The starting design was a helical minibinder of 87 residues, modeled against the strands and neighboring loops of a bacterial DUF4258 domain-containing protein. All structures and binding outcomes described here were predicted by computation, and none was measured.

Target sequence: MTNRPHTLDHDVSEEEVEDVLLHPGEDRLGGEGSRVALGKTAGGRYLRVVYVPDPAPSSVFIVTAYELKGKPLAAYKRRLRRKRRR

Starting binder sequence: SILDELDLSPADRAAVARMSVGMAQRVVKILLREMADVAEDDEERQEILRKAEELIKGFSPKESVLLATSAMAEVLRVRRRKDRENQ

Folding the sequences together gives this model.
């Protein structure tokens, strides 16, 4: 069994999703028991990863994962900058 | 079937096959919130939510898994279209 999360979006690799899940800049509750992770991959892309934690085995179900662009990216970066100013 | 029409790789099919009925229903609701977030106006948002209500009603457990898989693929198509429109 692989520990890597799987996504149906083949423009975003499983390695990129794993980068964000392991070191998110932000990870918060979504709806319906989901979580939302935002972060930067090793390659410099920013992703939004929506997932449901799997309590056993230690893994996750990836609902969707895609690159952050535009207003959502700008908003995320602004929130991250504010955390550092505190 | 809908799964056949989606042309899923064996890895994608294996991932989808692990969904329980309860997970599939949650996945649909989660994805519709994601699609509503990318909607550009209220009419598009309401259409997304209307499709959600219609799709969730009355589906058997097997149909719920197929619905979740279709919704996952549709969210990706919608998001990629919106990204191209913003170019």
């Amino acid at each position: 069994m692989t520990n890597r999360p799987h996504t149906l979006d083949h423009d975003v690799s499983e390695e990129e999703v794993e980068d964000v899940l392991l070191h998110p800049g932000e990870d918060r509750l979504g709806g319906e028991g989901s979580r939302v992770a935002l972060g930067k991959t090793a390659g410099g892309r920013y992703l939004r990863v929506v997932y449901v934690p799997d309590p056993a085995p230690s893994s996750v179900f990836i609902v969707t994962a895609y690159e952050l662009k535009g207003k959502p990216l700008a908003a995320y970066k602004r929130r991250l900058r504010r955390k550092r100013r505190r | 079937s809908i799964l056949d029409e989606l042309d899923l790789s064996p890895a994608d099919r294996a991932a989808v096959a692990r969904m329980s009925v309860g997970m599939a229903q949650r996945v649909v609701k989660i994805l519709l919130r994601e699609m509503a977030d990318v909607a550009e106006d209220d009419e598009e948002r309401q259409e997304i939510l209307r499709k959600a209500e219609e799709l969730i009603k009355g589906f058997s457990p097997k149909e719920s898994v197929l619905l979740a898989t279709s919704a996952m693929a549709e969210v990706l198509r919608v998001r990629r279209r919106k990204d191209r429109e913003n170019q």

The binder's helix 2 lay across the target's strands. Its Met23, Val27, Ile30 and Leu31 covered a largely nonpolar surface that included target Val52, Phe61 and Val63, while its Glu34 formed a salt bridge with target Arg48. From helix 1, Asp12 hydrogen-bonded to target His6 and His10. Helix 4 ran past target Leu8, Asp9 and Tyr66. Each step edited the binder and was compared with the baseline, the best design up to that point.

Step 1, Leu76Phe, ranked far higher than the start. In helix 4, the leucine had touched target Leu8 and Asp9, whereas the phenylalanine lay against Asp9 and Tyr66. Nearby contacts rearranged too: binder Val38 reached Tyr66 and Thr69 reached Leu8, while Met72 left Leu8 and Phe61. The gain may therefore have reflected better seating overall as much as the aromatic ring itself. This design became the baseline.

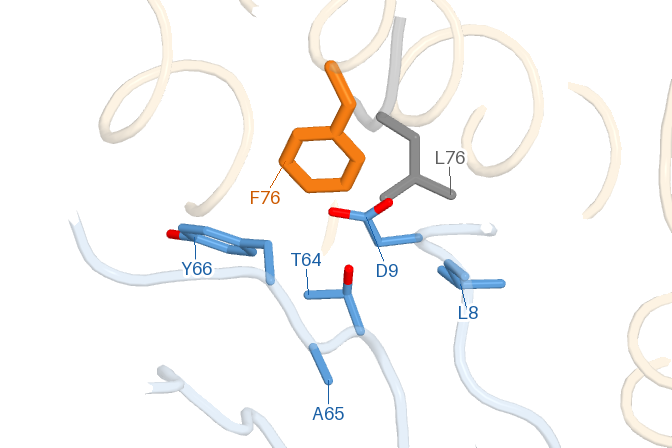
Leu76Phe near target Leu8, Asp9 and Tyr66, with the old side chain in gray, the new one in orange and target residues in blue. These views use one predicted model apiece and draw its polar contacts as dashes; the text goes by what most predictions agree on, which may be fewer bonds.

In step 2, Lys29His + Phe76Ala + Asp83Asn scored far below the baseline. Lys29 had rested on target Glu32, Phe76 on Asp9 and Tyr66, and Asp83 had only grazed Lys69. The variant could not be placed reliably on the target. Shrinking a buried ring to a methyl group is a plausible cause, but the three edits were not separated.

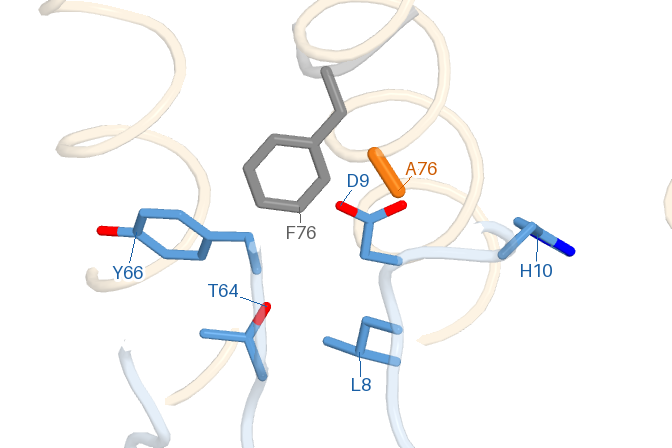
Phe76Ala overlaid on the earlier design's pose, near target Leu8, Asp9 and Tyr66.

With Val27Ile in step 3, predicted binding was greatly reduced. The valine in helix 2 had sat against target Phe61 and Val63, and the isoleucine variant had no dependable binding pose. Both side chains are nonpolar and branched, and they differ by a single carbon. This suggests a snug site with little room for extra volume.

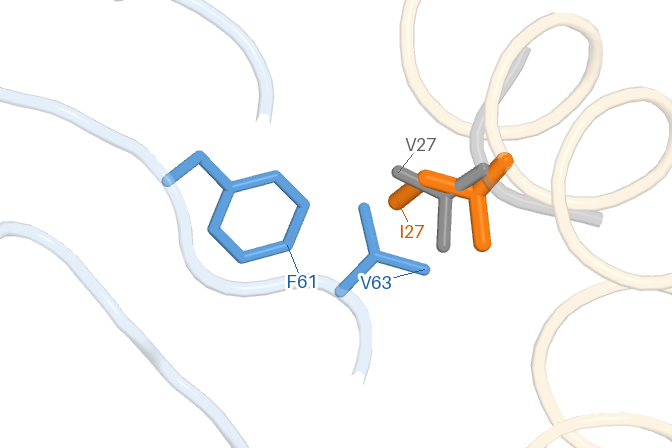
Val27Ile beside target Phe61 and Val63.

Step 4 combined Met23Arg + Phe76Leu + Arg77Glu and came out far ahead in the prediction. Arg23 kept the methionine's contact with target Val52, adding a hydrogen bond to the Pro53 backbone and a salt bridge with Asp54. Arginine suits such a boundary, since its hydrocarbon stem can cover a nonpolar residue while its charged tip reaches polar partners.

The restored Leu76 touched target Tyr66, so a ring was not required there in this setting. Position 77 had no persistent target contact before or after. Arg23 offers the clearest explanation, although it was not tested alone. All three edits passed into the new baseline.

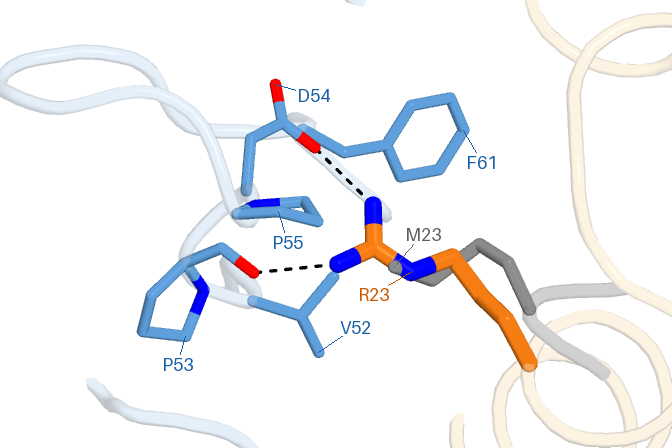
Met23Arg with target Val52, Pro53 and Asp54.

Arg26Lys + Arg33Gln + Glu34Arg, in step 5, ranked far lower. Arg26 had leaned on target Glu32, and Arg33 had brushed Gly31 and Glu32. Glu34 had done more, pairing with Arg48, hydrogen-bonding to Tyr66 and contacting Val50 and Thr64. No trustworthy pose emerged for the variant. Reversing the charge at 34 would set one arginine against another, a likely but unisolated source of the loss.

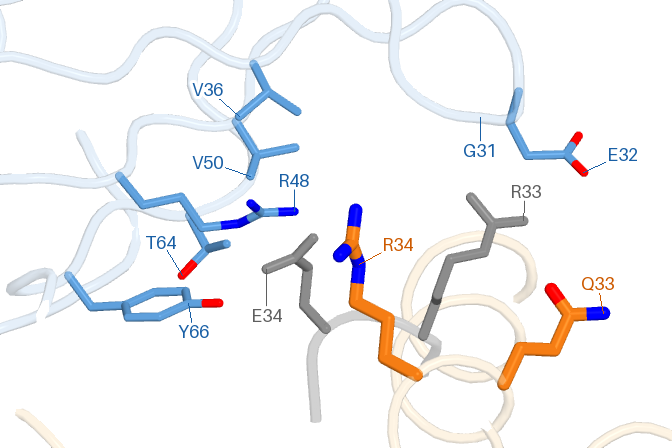
Glu34Arg and Arg33Gln overlaid on the earlier design's pose, near target Glu32, Arg48 and Tyr66.

After Lys29Glu in step 6, predicted binding was essentially unchanged. Like the lysine, the glutamate lay against target Glu32, although it now brought two negative charges close together. Perhaps water screened the repulsion at this edge of helix 2. The baseline kept its lysine.

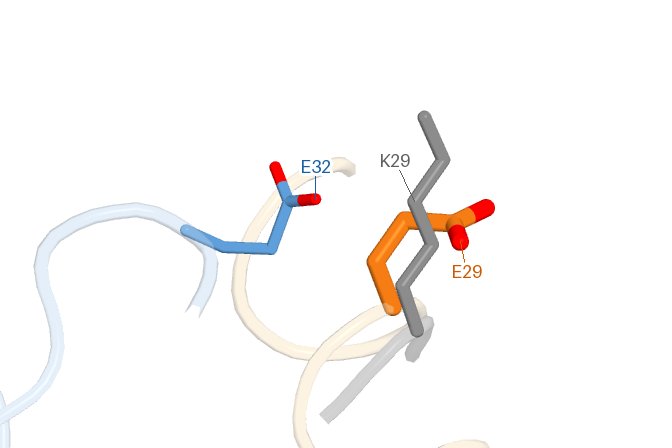
Lys29Glu next to target Glu32.

Step 7 tested Arg26Lys alone, and it scored about level with the baseline. Lysine preserved both the positive charge and the contact with target Glu32. Elsewhere, a salt bridge between binder Asp83 and target Lys69 disappeared without evident cost. The edit was not kept, but it pointed to the other two edits as the likelier trouble in step 5.

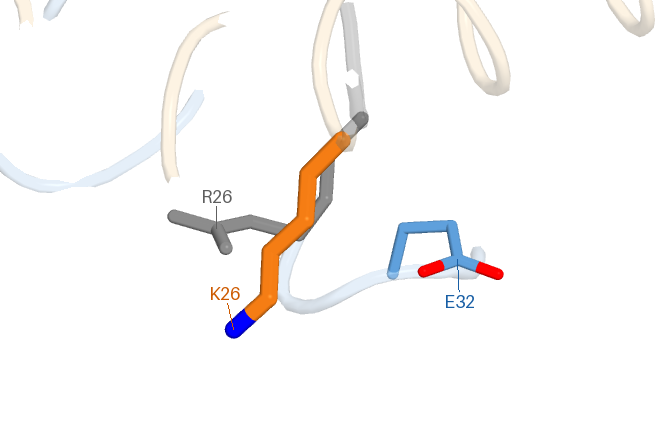
Arg26Lys next to target Glu32.

Thr69Ser, in step 8, was expected neither to help nor to hurt appreciably. Serine lacks threonine's methyl group, yet it still touched target Leu8 from helix 4, and binder Asp7 gained a hydrogen bond to target His10. The methyl seemed dispensable, and the baseline stayed as it was.

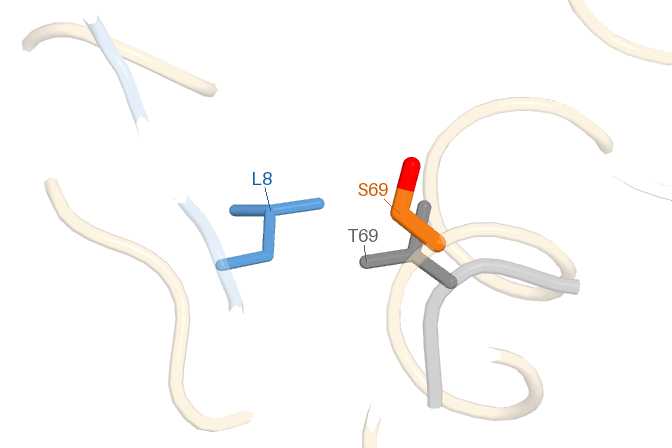
Thr69Ser beside target Leu8.

In step 9, Asp12Asn + Arg23Tyr + Ile30Tyr fell far behind in the prediction. Asp12 had been lying against target His6 and Leu8, Arg23 against the stretch from Val52 to Asp54, and Ile30 against Glu32, Ser34 and Val63. The variant's placement was too uncertain to read new contacts. Tyrosine at 23 cannot form the salt bridge, and at 30 it may crowd the site, so there was more than one possible cause.

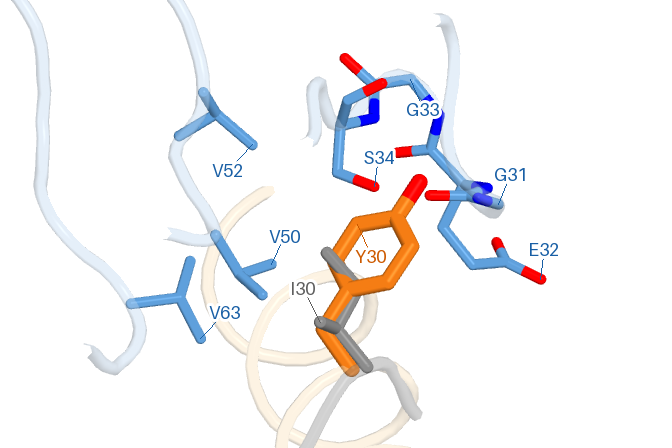
Ile30Tyr overlaid on the earlier design's pose, near target Glu32, Ser34 and Val63.

Step 10, Arg26Met, ranked about the same as the baseline. The uncharged methionine contacted target Val52 instead of Glu32, and binder Arg33 settled against target Gly31. Arginine, lysine and methionine thus all served at 26, suggesting that a long, flexible side chain was enough and charge was optional. Arg26 was retained.

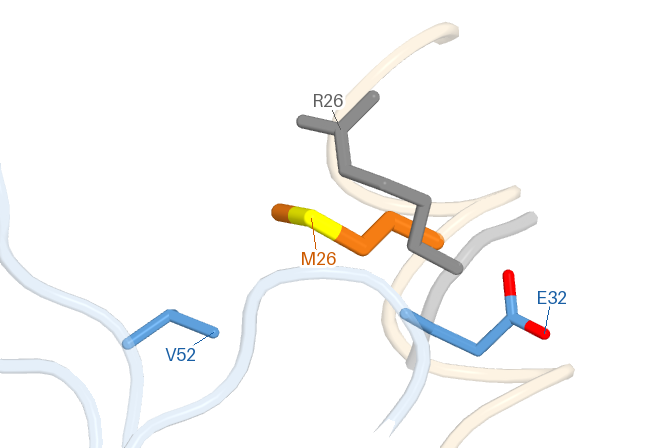
Arg26Met with target Glu32 and Val52.

Leu76Ile left predicted binding much as it was in step 11. Isoleucine maintained the contact with target Tyr66, although binder Arg23 slipped off target Val52. The site beside Tyr66 appeared to accept nonpolar side chains of different shapes. Leucine remained in the baseline.

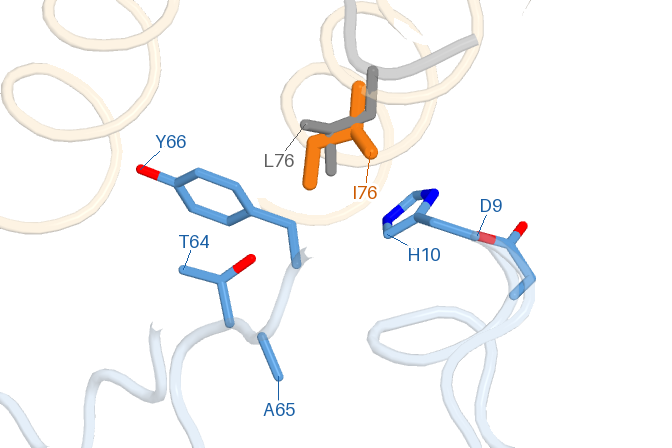
Leu76Ile near target Asp9 and Tyr66.

For Asp12Leu + Glu40Arg + Leu55Met in step 12, predicted binding was improved. Leu12 in helix 1 kept the aspartate's contacts with target His6 and Leu8 and extended to Phe61, while binder Asp7 gained a hydrogen bond to target His10. The aspartate had no longer been making its original hydrogen bonds, so a nonpolar residue plausibly suited these surroundings better.

Neither position 40, in a loop, nor 55, in helix 3, touched the target consistently before or after, though indirect effects cannot be excluded. The three edits were carried forward together.

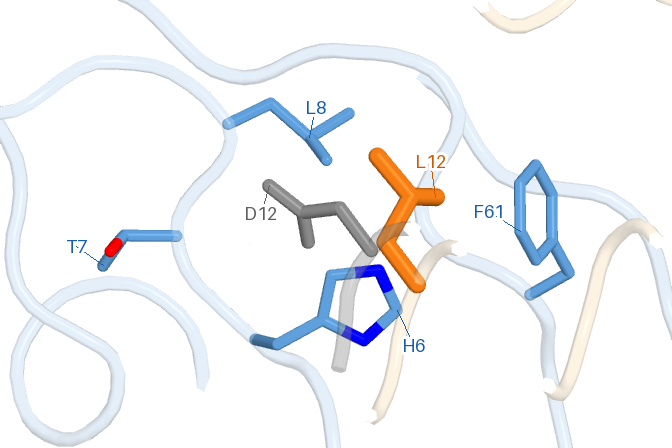
Asp12Leu among target His6, Leu8 and Phe61.

Step 13, Val38Ser + Arg79His + Arg80Lys, scored far below this new baseline. Val38 had rested on target Tyr66, Arg79 had hydrogen-bonded to the Glu67 backbone, and Arg80 had formed salt bridges with Asp9 and Asp11. Modeling gave no convincing complex. Serine offers less nonpolar surface, histidine has less reach, and lysine lacks arginine's broad hydrogen-bonding tip, so any of them could have contributed.

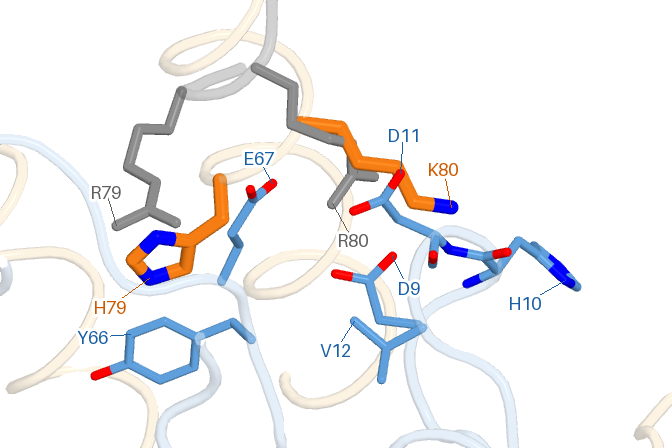
Arg80Lys and Arg79His overlaid on the earlier design's pose, near target Asp9, Asp11 and Glu67.

Val27Ser + Ile30Val + Arg79Glu was expected to hurt badly in step 14. The first two edits trimmed helix 2 side chains that had covered target Phe61 and Val63, respectively. The third replaced the donor to the Glu67 backbone with an acid. Again the pose was unreliable, and lost packing could not be distinguished from the lost hydrogen bond.

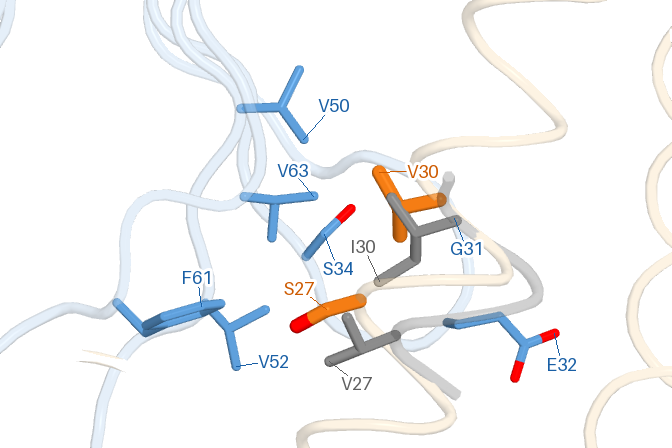
Ile30Val and Val27Ser near target Ser34, Phe61 and Val63.

In step 15, Met19His ranked far lower. The methionine, in the loop before helix 2, had packed against target Phe61, and with histidine no credible pose was found. This single edit showed that the position was sensitive, presumably because a rigid, polar ring cannot mold itself to Phe61 as a flexible, nonpolar chain can.

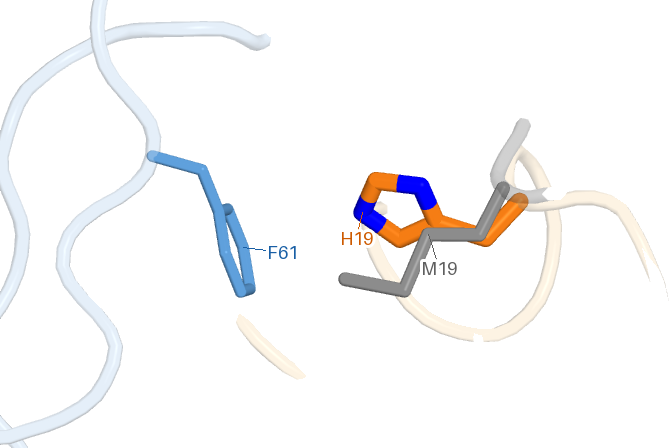
Met19His beside target Phe61.

Step 16 introduced Lys29Met + Ala73Ser + Leu76Glu and came out far behind in the prediction. The binder shifted on the target. Met29 still touched target Glu32, but Ser73 lost the alanine's faint contact with Leu8, and Glu76 held neither of the leucine's partners, Asp9 and Tyr66. Binder Leu12 also left Leu8, Asp7 lost its bond to His10, and Glu34 moved off Thr64 toward Arg48 and Tyr66. An acid near target Asp9 is the leading suspect, though it was not tested alone.

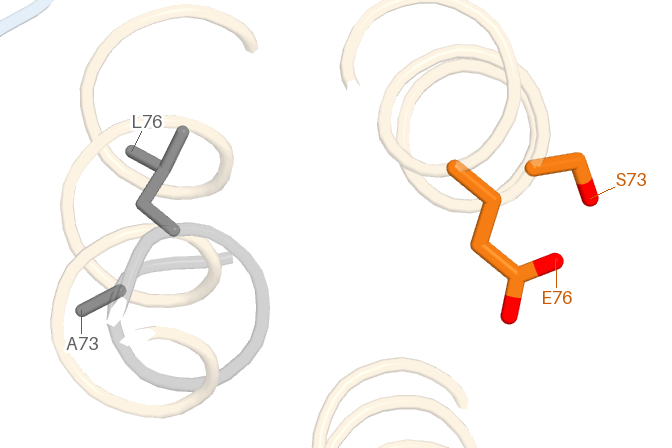
Leu76Glu and Ala73Ser with the old binder overlaid on the new pose, where no target residue is close enough to be drawn.

The best design overall was the one from step 12, which ranked far above the start and had a confidently modeled interface. It carried Asp12Leu + Met23Arg + Glu40Arg + Leu55Met + Arg77Glu, with position 76 back at its original leucine.

Final binder sequence: SILDELDLSPALRAAVARMSVGRAQRVVKILLREMADVARDDEERQEILRKAEEMIKGFSPKESVLLATSAMAEVLEVRRRKDRENQ

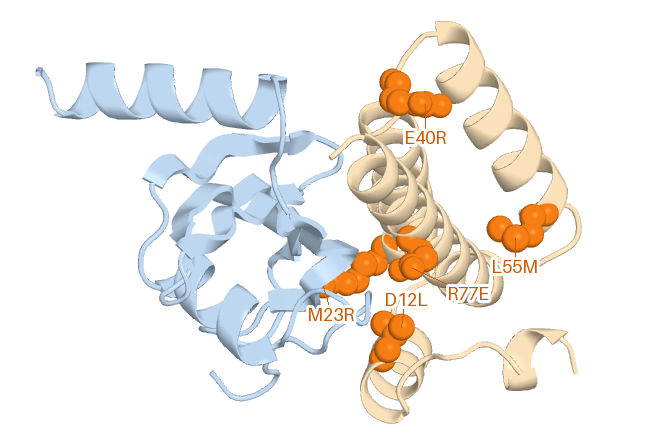
The whole final complex, with the target in pale blue, the binder in pale orange and side chains that differ from the start as orange spheres.

For this target, the predictions favor a closely fitted nonpolar center. Binder Leu12, Ala15, Val16, Met19 and Val27 gathered around target Phe61, while Ile30 and Leu31 covered Val63. The firmest evidence, from single edits, favors valine at 27 and methionine at 19. Beside target Tyr66, the predictions favor a sizable nonpolar residue at binder 76, where leucine, phenylalanine and isoleucine each served.

Around that center, they favor matched polar partners: binder Arg23 for target Pro53 and Asp54, Glu34 for Arg48 and Tyr66, Arg79 for the Glu67 backbone, and Arg80 for Asp9 and Asp11. These preferences are less certain because they rest on combined edits. Binder positions 26, 29 and 69 tolerated the single substitutions tried. The changes to avoid are extra bulk at 27 and histidine at 19 and, more tentatively, resizing 30, a positive charge at 34, and a very small or acidic side chain at 76.